# A nanobody on the sheet of an acyl-CoA thioesterase

The surface this nanobody covers is a stretch of β-sheet and the neighbouring N-terminal segment of an acyl-CoA thioesterase from Bacteroidales. Lysines, acidic residues and hydrophobic side chains lie close together there.

Target: MEEIVFHHTLPIQLRFNDVDKFGHVNNTVYFSFYDLGKTEYFASVCPGVDWEKIGIVVVHIEADFVKQIFASDHIAVQTAVSKIGTKSFHLIQRVIDTETNEVKCICKSVMG

Starting nanobody: QVKLEESGGGLVQAGGSLRLSCAASGSTSSIFDMGWFRQAPGKEREFVADISMRGGNTYYADSVKGRFTIYRDNYKNTVYLQMNSLKPEDTAVYYCNAEDVYRAIIYWGQGTQVTVSS

This is the structural model for those sequences.
Amino acid sequence: MEEIVFHHTLPIQLRFNDVDKFGHVNNTVYFSFYDLGKTEYFASVCPGVDWEKIGIVVVHIEADFVKQIFASDHIAVQTAVSKIGTKSFHLIQRVIDTETNEVKCICKSVMG
Amino acid sequence: QVKLEESGGGLVQAGGSLRLSCAASGSTSSIFDMGWFRQAPGKEREFVADISMRGGNTYYADSVKGRFTIYRDNYKNTVYLQMNSLKPEDTAVYYCNAEDVYRAIIYWGQGTQVTVSS
């Protein structure tokens, strides 16, 4: 077996509008966390590349909502490449509680 | 721990077919996807196909698209790779893998040899 080493970790600062009226981070906001994680990872491994001009986009995304995220949580997004194809690659991401290491959600994206 | 057992490799003539199997056993509930890589002599291991254990979506390398089909057993953590129209360039050791994103672990099988004679 092989441990996945996440190539990039981005601490997330929760904002007032990230939390719904029930005190939980809105499920749609999780996808913005994934997007921030992707953007920062790409910037770190390929500085100076204009990814918009290259035309790489998310083609497919699957996610599991493991535990709720509350406004008081300290969280980060971890990102790794899991598979590299000819004209596509797969990313795996986790949102973790940085104090407990509890996994809050997981995501797999196909980039193409 | 997850254990992957591959089977179905062998020698086949060009144009022929083989079916590979990969059975996952152990703590399999958090496996997110399963798939196949291959490694030919003197080359780097390359992606072949995978299938999501959530939604069943499949992805293929361009070199095998239209010839290979990955599918899963609905009730077990077993995936199959149906390989049709085999070519000599498909000769490689085929490795099954399983990704457990929750645990941050990739499991690999021991590999099964596929040899396609011209």
């Amino acid at each position: 077996m092989e441990e996945i080493v996440f190539h990039h970790t981005l601490p997330i600062q929760l904002r007032f509008n990230d939390v719904d009226k029930f005190g939980h981070v809105n499920n749609t906001v999780y996808f913005s966390f994934y997007d921030l994680g992707k953007t920062e990872y790409f910037a770190s491994v390929c500085p100076g590349v204009d990814w918009e001009k290259i035309g790489i986009v998310v083609v497919h995304i699957e996610a599991d909502f493991v535990k709720q995220i509350f406004a008081s949580d300290h969280i980060a997004v971890q990102t790794a490449v899991s598979k590299i194809g000819t004209k596509s690659f797969h990313l795996i991401q986790r949102v973790i509680d940085t104090e407990t290491n509890e996994v809050k959600c997981i995501c797999k994206s196909v980039m193409g | 721990q997850v254990k992957l057992e591959e089977s179905g490799g062998g020698l086949v003539q060009a144009g022929g077919s083989l079916r590979l199997s990969c059975a996952a056993s152990g703590s399999t509930s958090s496996i997110f996807d399963m798939g196949w890589f291959r490694q030919a002599p003197g080359k780097e291991r390359e992606f072949v196909a995978d299938i999501s254990m959530r939604g069943g979506n499949t992805y293929y390398a361009d070199s095998v698209k239209g010839r290979f089909t990955i599918y899963r057993d609905n009730y077990k953590n077993t995936v199959y790779l149906q390989m049709n129209s085999l070519k000599p360039e498909d000769t490689a050791v085929y490795y099954c893998n399983a990704e457990d994103v929750y645990r941050a672990i990739i499991y690999w099988g021991q590999g099964t040899q596929v040899t396609v004679s011209s």

Numbering runs sequentially along each chain, without an antibody scheme. All structures and outcomes here are computed predictions, untested by experiment. Each variant is built on the best design so far and compared with it.

## CDR2 and the lysine pair

We begin with Y to N at position 59 in CDR2, where the tyrosine rests on target H90 and V110. Following this change, the binder is predicted to bind more tightly, and we keep it. The asparagine reaches only H90. Binder E99 now packs against target K83, while binder N57 loses its hydrogen bond to H60. These contacts do not obviously explain the gain.

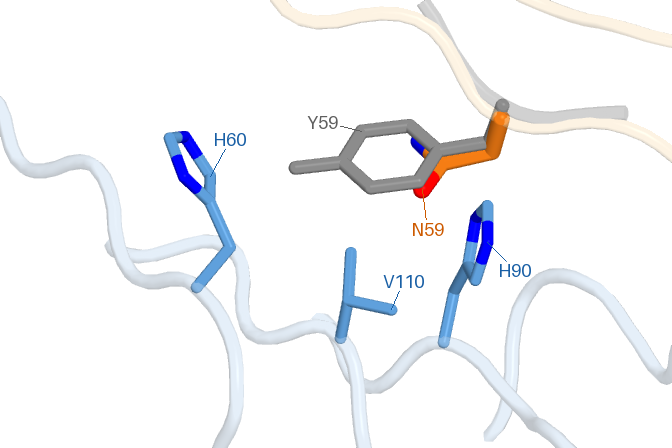
Y to N at position 59, with the old side chain gray, the new one orange, and target H60, H90 and V110 blue. Each close-up shows one of several predicted models, with close polar atoms joined by dashes; some don't hold up in repeat predictions, and the text doesn't count them.

Next come D to G at position 50, S to Q at 52 and N to D at 59. D50 forms salt bridges with target K83 and K108, S52 hydrogen-bonds to E62, and N59 touches H90. In a word, the prediction is worse, and by a wide margin. Q52 and D59 find new hydrogen bonds, but G50 touches nothing steadily. I suspect the missing carboxylate beside the lysines, though it is not tested alone.

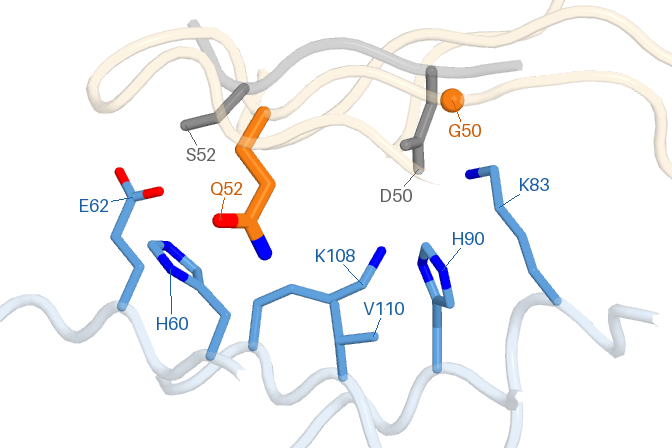
S to Q at 52 and D to G at 50, with target E62, K83, H90 and K108.

In CDR1, D33 pairs with the same two lysines. If we introduce D to E at position 33, we see looser predicted binding. Both salt bridges survive, but packing on target K108 goes, as does the hydrogen bond from binder D50 to H90. The extra methylene probably disturbs a closely fitted charge network.

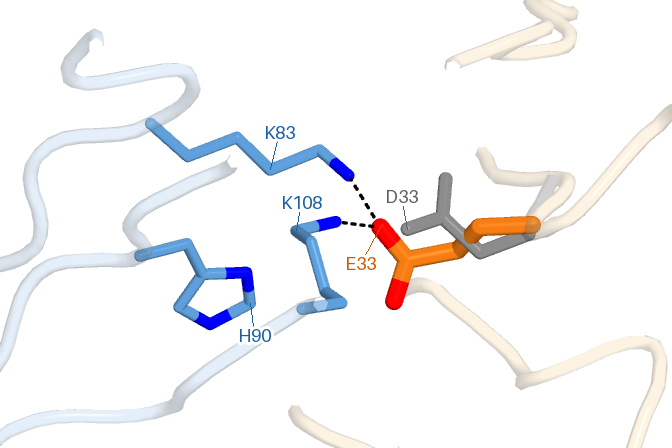
D to E at 33, with target K83, H90 and K108.

## The acidic strand and the N-terminal edge

The next variant combines S to T at position 52, R to K at 54 and I to G at 106. S52 bonds to target E62 and R54 pairs with D64, while binder I106 packs on I4 and makes a backbone hydrogen bond to E2. With these changes, predicted binding goes up, and all three carry forward. T52 and K54 keep their polar partners and add packing against them, and G106 keeps the backbone bond. That snugger CDR2 may outweigh the lost contacts, which include binder E99 with K108 and A104 with F6.

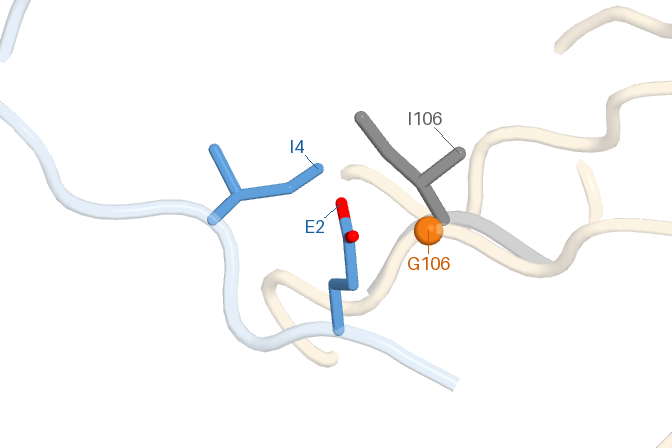
I to G at 106, with target E2 and I4.

Within CDR3 we try V to I at position 101, R to K at 103 and A to G at 104. V101 sits on the target's I92, R94 and I106, R103 grazes R94, and A104 pairs backbone to backbone with I4. This binder is predicted to underperform the best design so far badly. It has no reliable placement, so there are no new contacts to interpret.

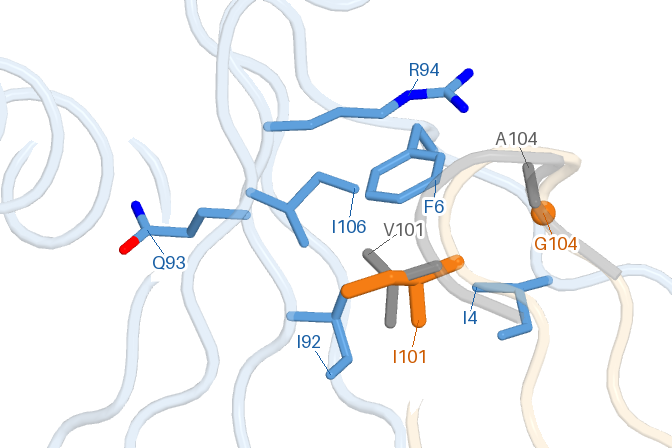
V to I at 101 and A to G at 104, with target I4, F6, I92, R94 and I106.

Another variant takes K to S at position 54, V to L at 101 and A to P at 104, residues that meet target D64, the I92 patch and I4 respectively. Grafting these in greatly loosens the predicted grip, and the docking becomes uncertain. Proline has no amide hydrogen for strand pairing and serine cannot form a salt bridge, so either could contribute.

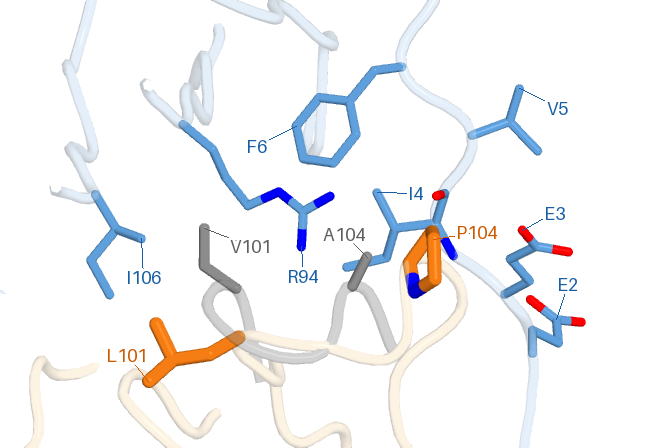
V to L at 101 and A to P at 104, laid onto the earlier pose, with target I4, F6, R94 and I106.

Now take F to Y at position 32, A to F at 104 and Y to E at 107. F32 lies across target E62, I106 and K108, A104 pairs with I4, and Y107 covers M1. Following these changes, the binder is expected to bind far less tightly, with no dependable pose. Crowding at 104 is plausible, as is the cost of a charge against methionine.

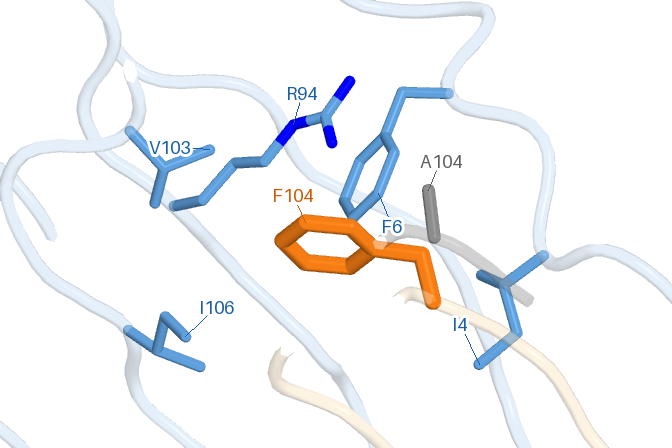
A to F at 104, with target I4, F6, R94, V103 and I106.

## The hydrophobic patch and its charged border

We next change D to N at position 33, V to I at 101 and I to A at 105. The old residues contact the target's lysine pair, I92 patch and M1 respectively. The computed verdict is much worse, and no convincing complex emerges. Neutralizing an acid that serves both lysines seems a likely cost.

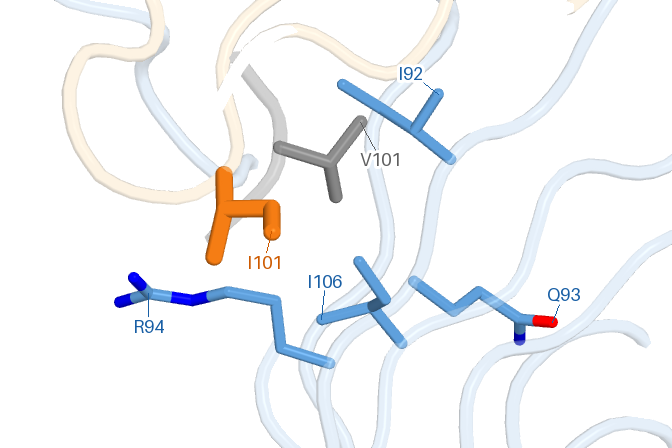
V to I at 101, laid onto the earlier pose, with target I92, Q93, R94 and I106.

Then come G to E at position 55, Y to I at 102 and I to Y at 105. G55 bonds through its backbone to target E62, Y102 packs on V66 and V103 with a backbone bond to R94, and I105 touches M1. If we introduce these, we see far looser predicted binding and no settled placement. The glutamate may repel E62, and isoleucine may not span the tyrosine's patch.

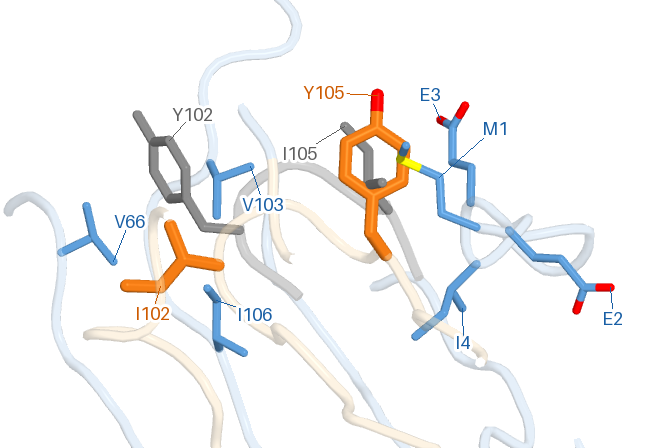
Y to I at 102 and I to Y at 105, with target M1, I4, V66 and V103.

Consider F to Y at position 32, N to R at 57 and E to Q at 99. F32 covers target E62, I106 and K108, N57 rests on H60, and E99 pairs with K83. Make these together and predicted binding falls sharply, again without a trustworthy pose. Both variants with Y32 fare badly, but their other changes prevent us from blaming the hydroxyl.

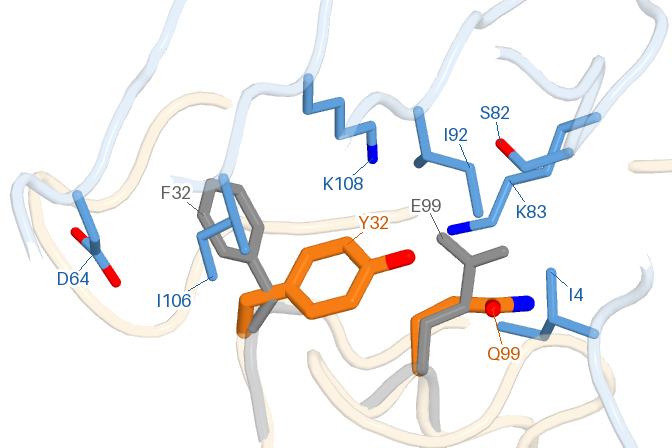
F to Y at 32 and E to Q at 99, laid onto the earlier pose, with target K83, I106 and K108.

Here is A to G at position 104 alone, where the alanine pairs with the backbone of target I4. This binder is predicted to underperform the best design so far. The hydrogen bond persists, so the contacts do not explain the loss. Glycine may leave this short strand too flexible.

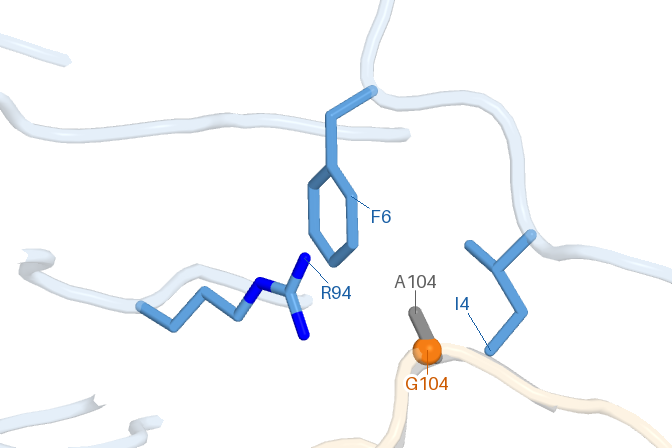
A to G at 104, with target I4, F6 and R94.

We turn to E to I at position 99, V to I at 101 and R to K at 103. E99 pairs with target K83, V101 sits on I92, R94 and I106, and R103 brushes R94. Grafting these in improves the predicted grip, and all three are kept. I99 gives up the salt bridge and packs on target I4, I101 covers the same patch, K103 stays marginal, and A104 regains F6. More hydrophobic burial is a plausible reason. The changes at 101 and 103 also appeared in a much weaker variant, so their company evidently matters.

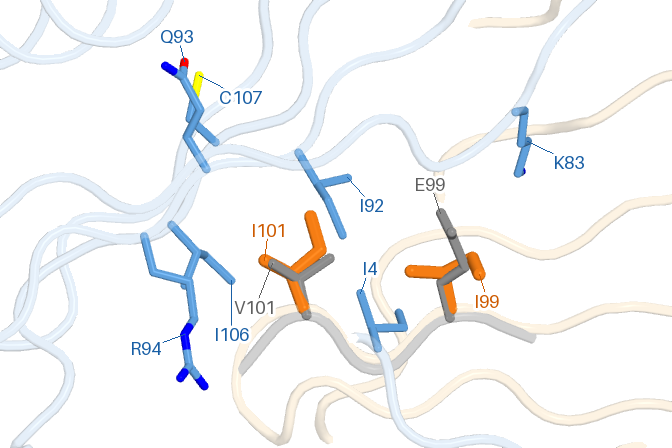
V to I at 101 and E to I at 99, with target I4, K83, I92, R94 and I106.

Next are G to A at position 55, I to S at 101 and I to F at 105, which contact target E62, the I92 patch and M1 respectively. Following these changes, the binder is predicted to bind less tightly. A55 adds packing on E62 and F105 reaches E3, but S101 scarcely meets its patch and Y102 loses V66. A small polar residue probably leaves that hydrophobic surface poorly covered.

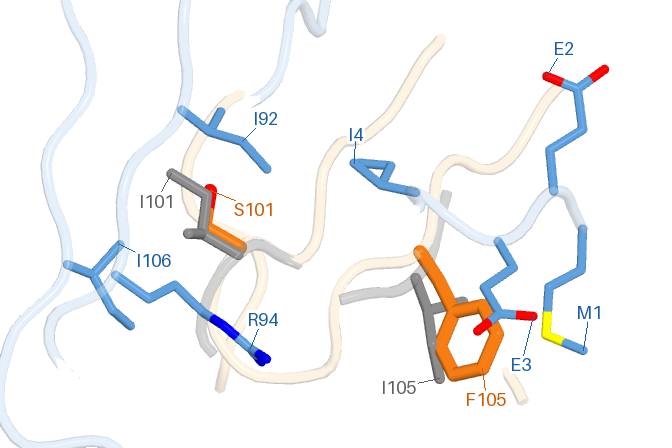
I to S at 101 and I to F at 105, with target M1, E3, I92, R94 and I106.

## The middle of the sheet

This variant has F to A at position 32, N to S at 59 and K to Q at 103. F32 spans target E62, I106 and K108, N59 touches H90, and K103 skims R94. In a word, the prediction is worse, markedly so, with the pose unresolved. Removing the ring is my main suspect, since it may leave a gap.

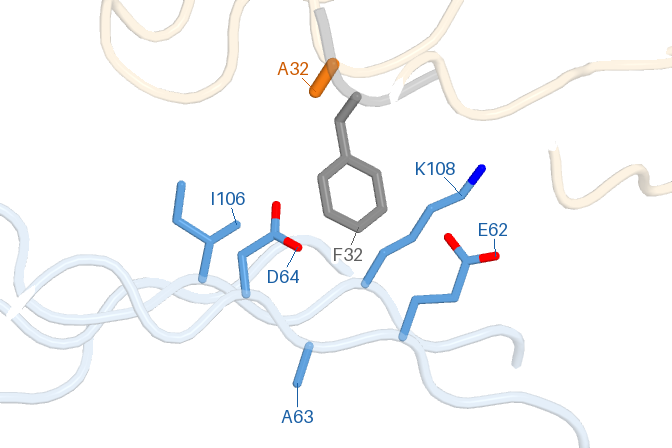
F to A at 32, with target E62, D64, I106 and K108.

F to V at position 32 alters that same contact with target E62, I106 and K108 on its own. If we introduce it, we see looser predicted binding. Valine reaches only K108, and small gains elsewhere do not compensate. The position seems to need the ring's breadth as well as its hydrophobicity.

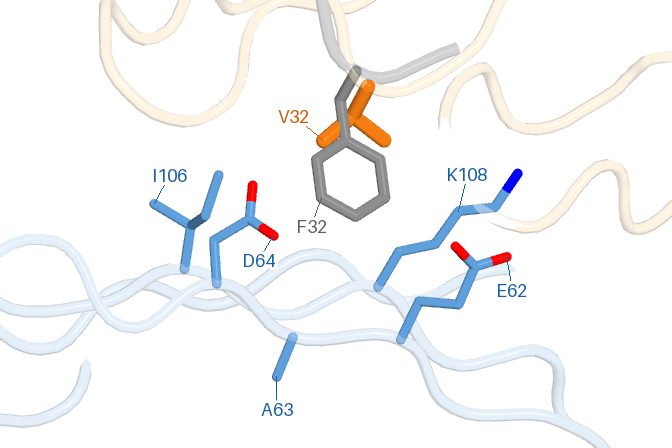
F to V at 32, with target E62, D64, I106 and K108.

Now we combine D to R at position 50, I to Y at 99 and I to M at 101. D50 holds both target lysines and H90, I99 touches I4, and I101 covers the I92 patch. With these changes, predicted binding drops steeply and no credible pose remains. Arginine facing two lysines is the likeliest problem, although the other changes may contribute.

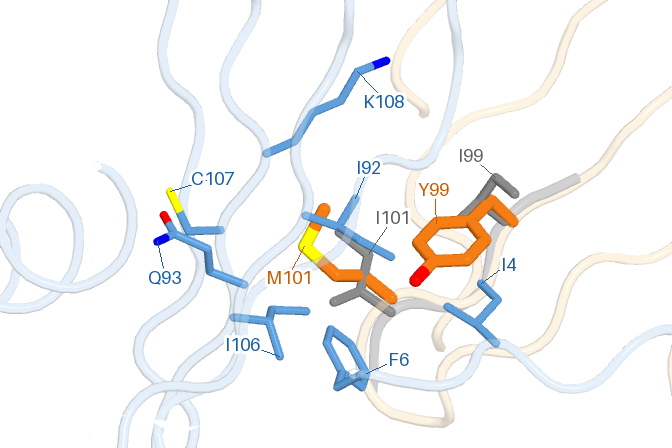
I to M at 101 and I to Y at 99, laid onto the earlier pose, with target I4, I92, I106 and K108.

## What the target wants

The best design overall carries T52, K54, N59, I99, I101, K103 and G106. It is predicted to bind far better than the start, with a confidently modelled interface.

Final nanobody: QVKLEESGGGLVQAGGSLRLSCAASGSTSSIFDMGWFRQAPGKEREFVADITMKGGNTNYADSVKGRFTIYRDNYKNTVYLQMNSLKPEDTAVYYCNAIDIYKAIGYWGQGTQVTVSS

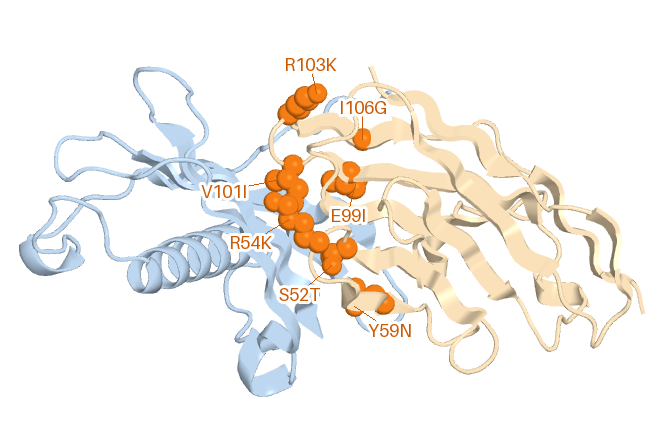
The final complex, with the target pale blue, the binder pale orange and the changed side chains as orange spheres.

The predictions favor short acids at binder positions 33 and 50, facing target K83 and K108, and phenylalanine at 32 across E62, I106 and K108. In CDR2 they favor a small hydroxyl residue at 52 for target E62, a positive charge at 54 for D64, and asparagine over tyrosine at 59 beside H90.

In CDR3 they favor branched hydrophobic residues at 99 and 101, against target I4 and the I92 patch, with Y102 covering V66 and V103. The backbone at 104 and 106 should stay paired with the target's N-terminal segment, with alanine at 104.

Single changes argue against lengthening D33, shrinking F32 or putting glycine at 104. Less certainly, because the changes came in groups, the predictions disfavor removing or reversing the charges at 33 and 50, a small polar residue at 101, and proline or a bulky ring at 104.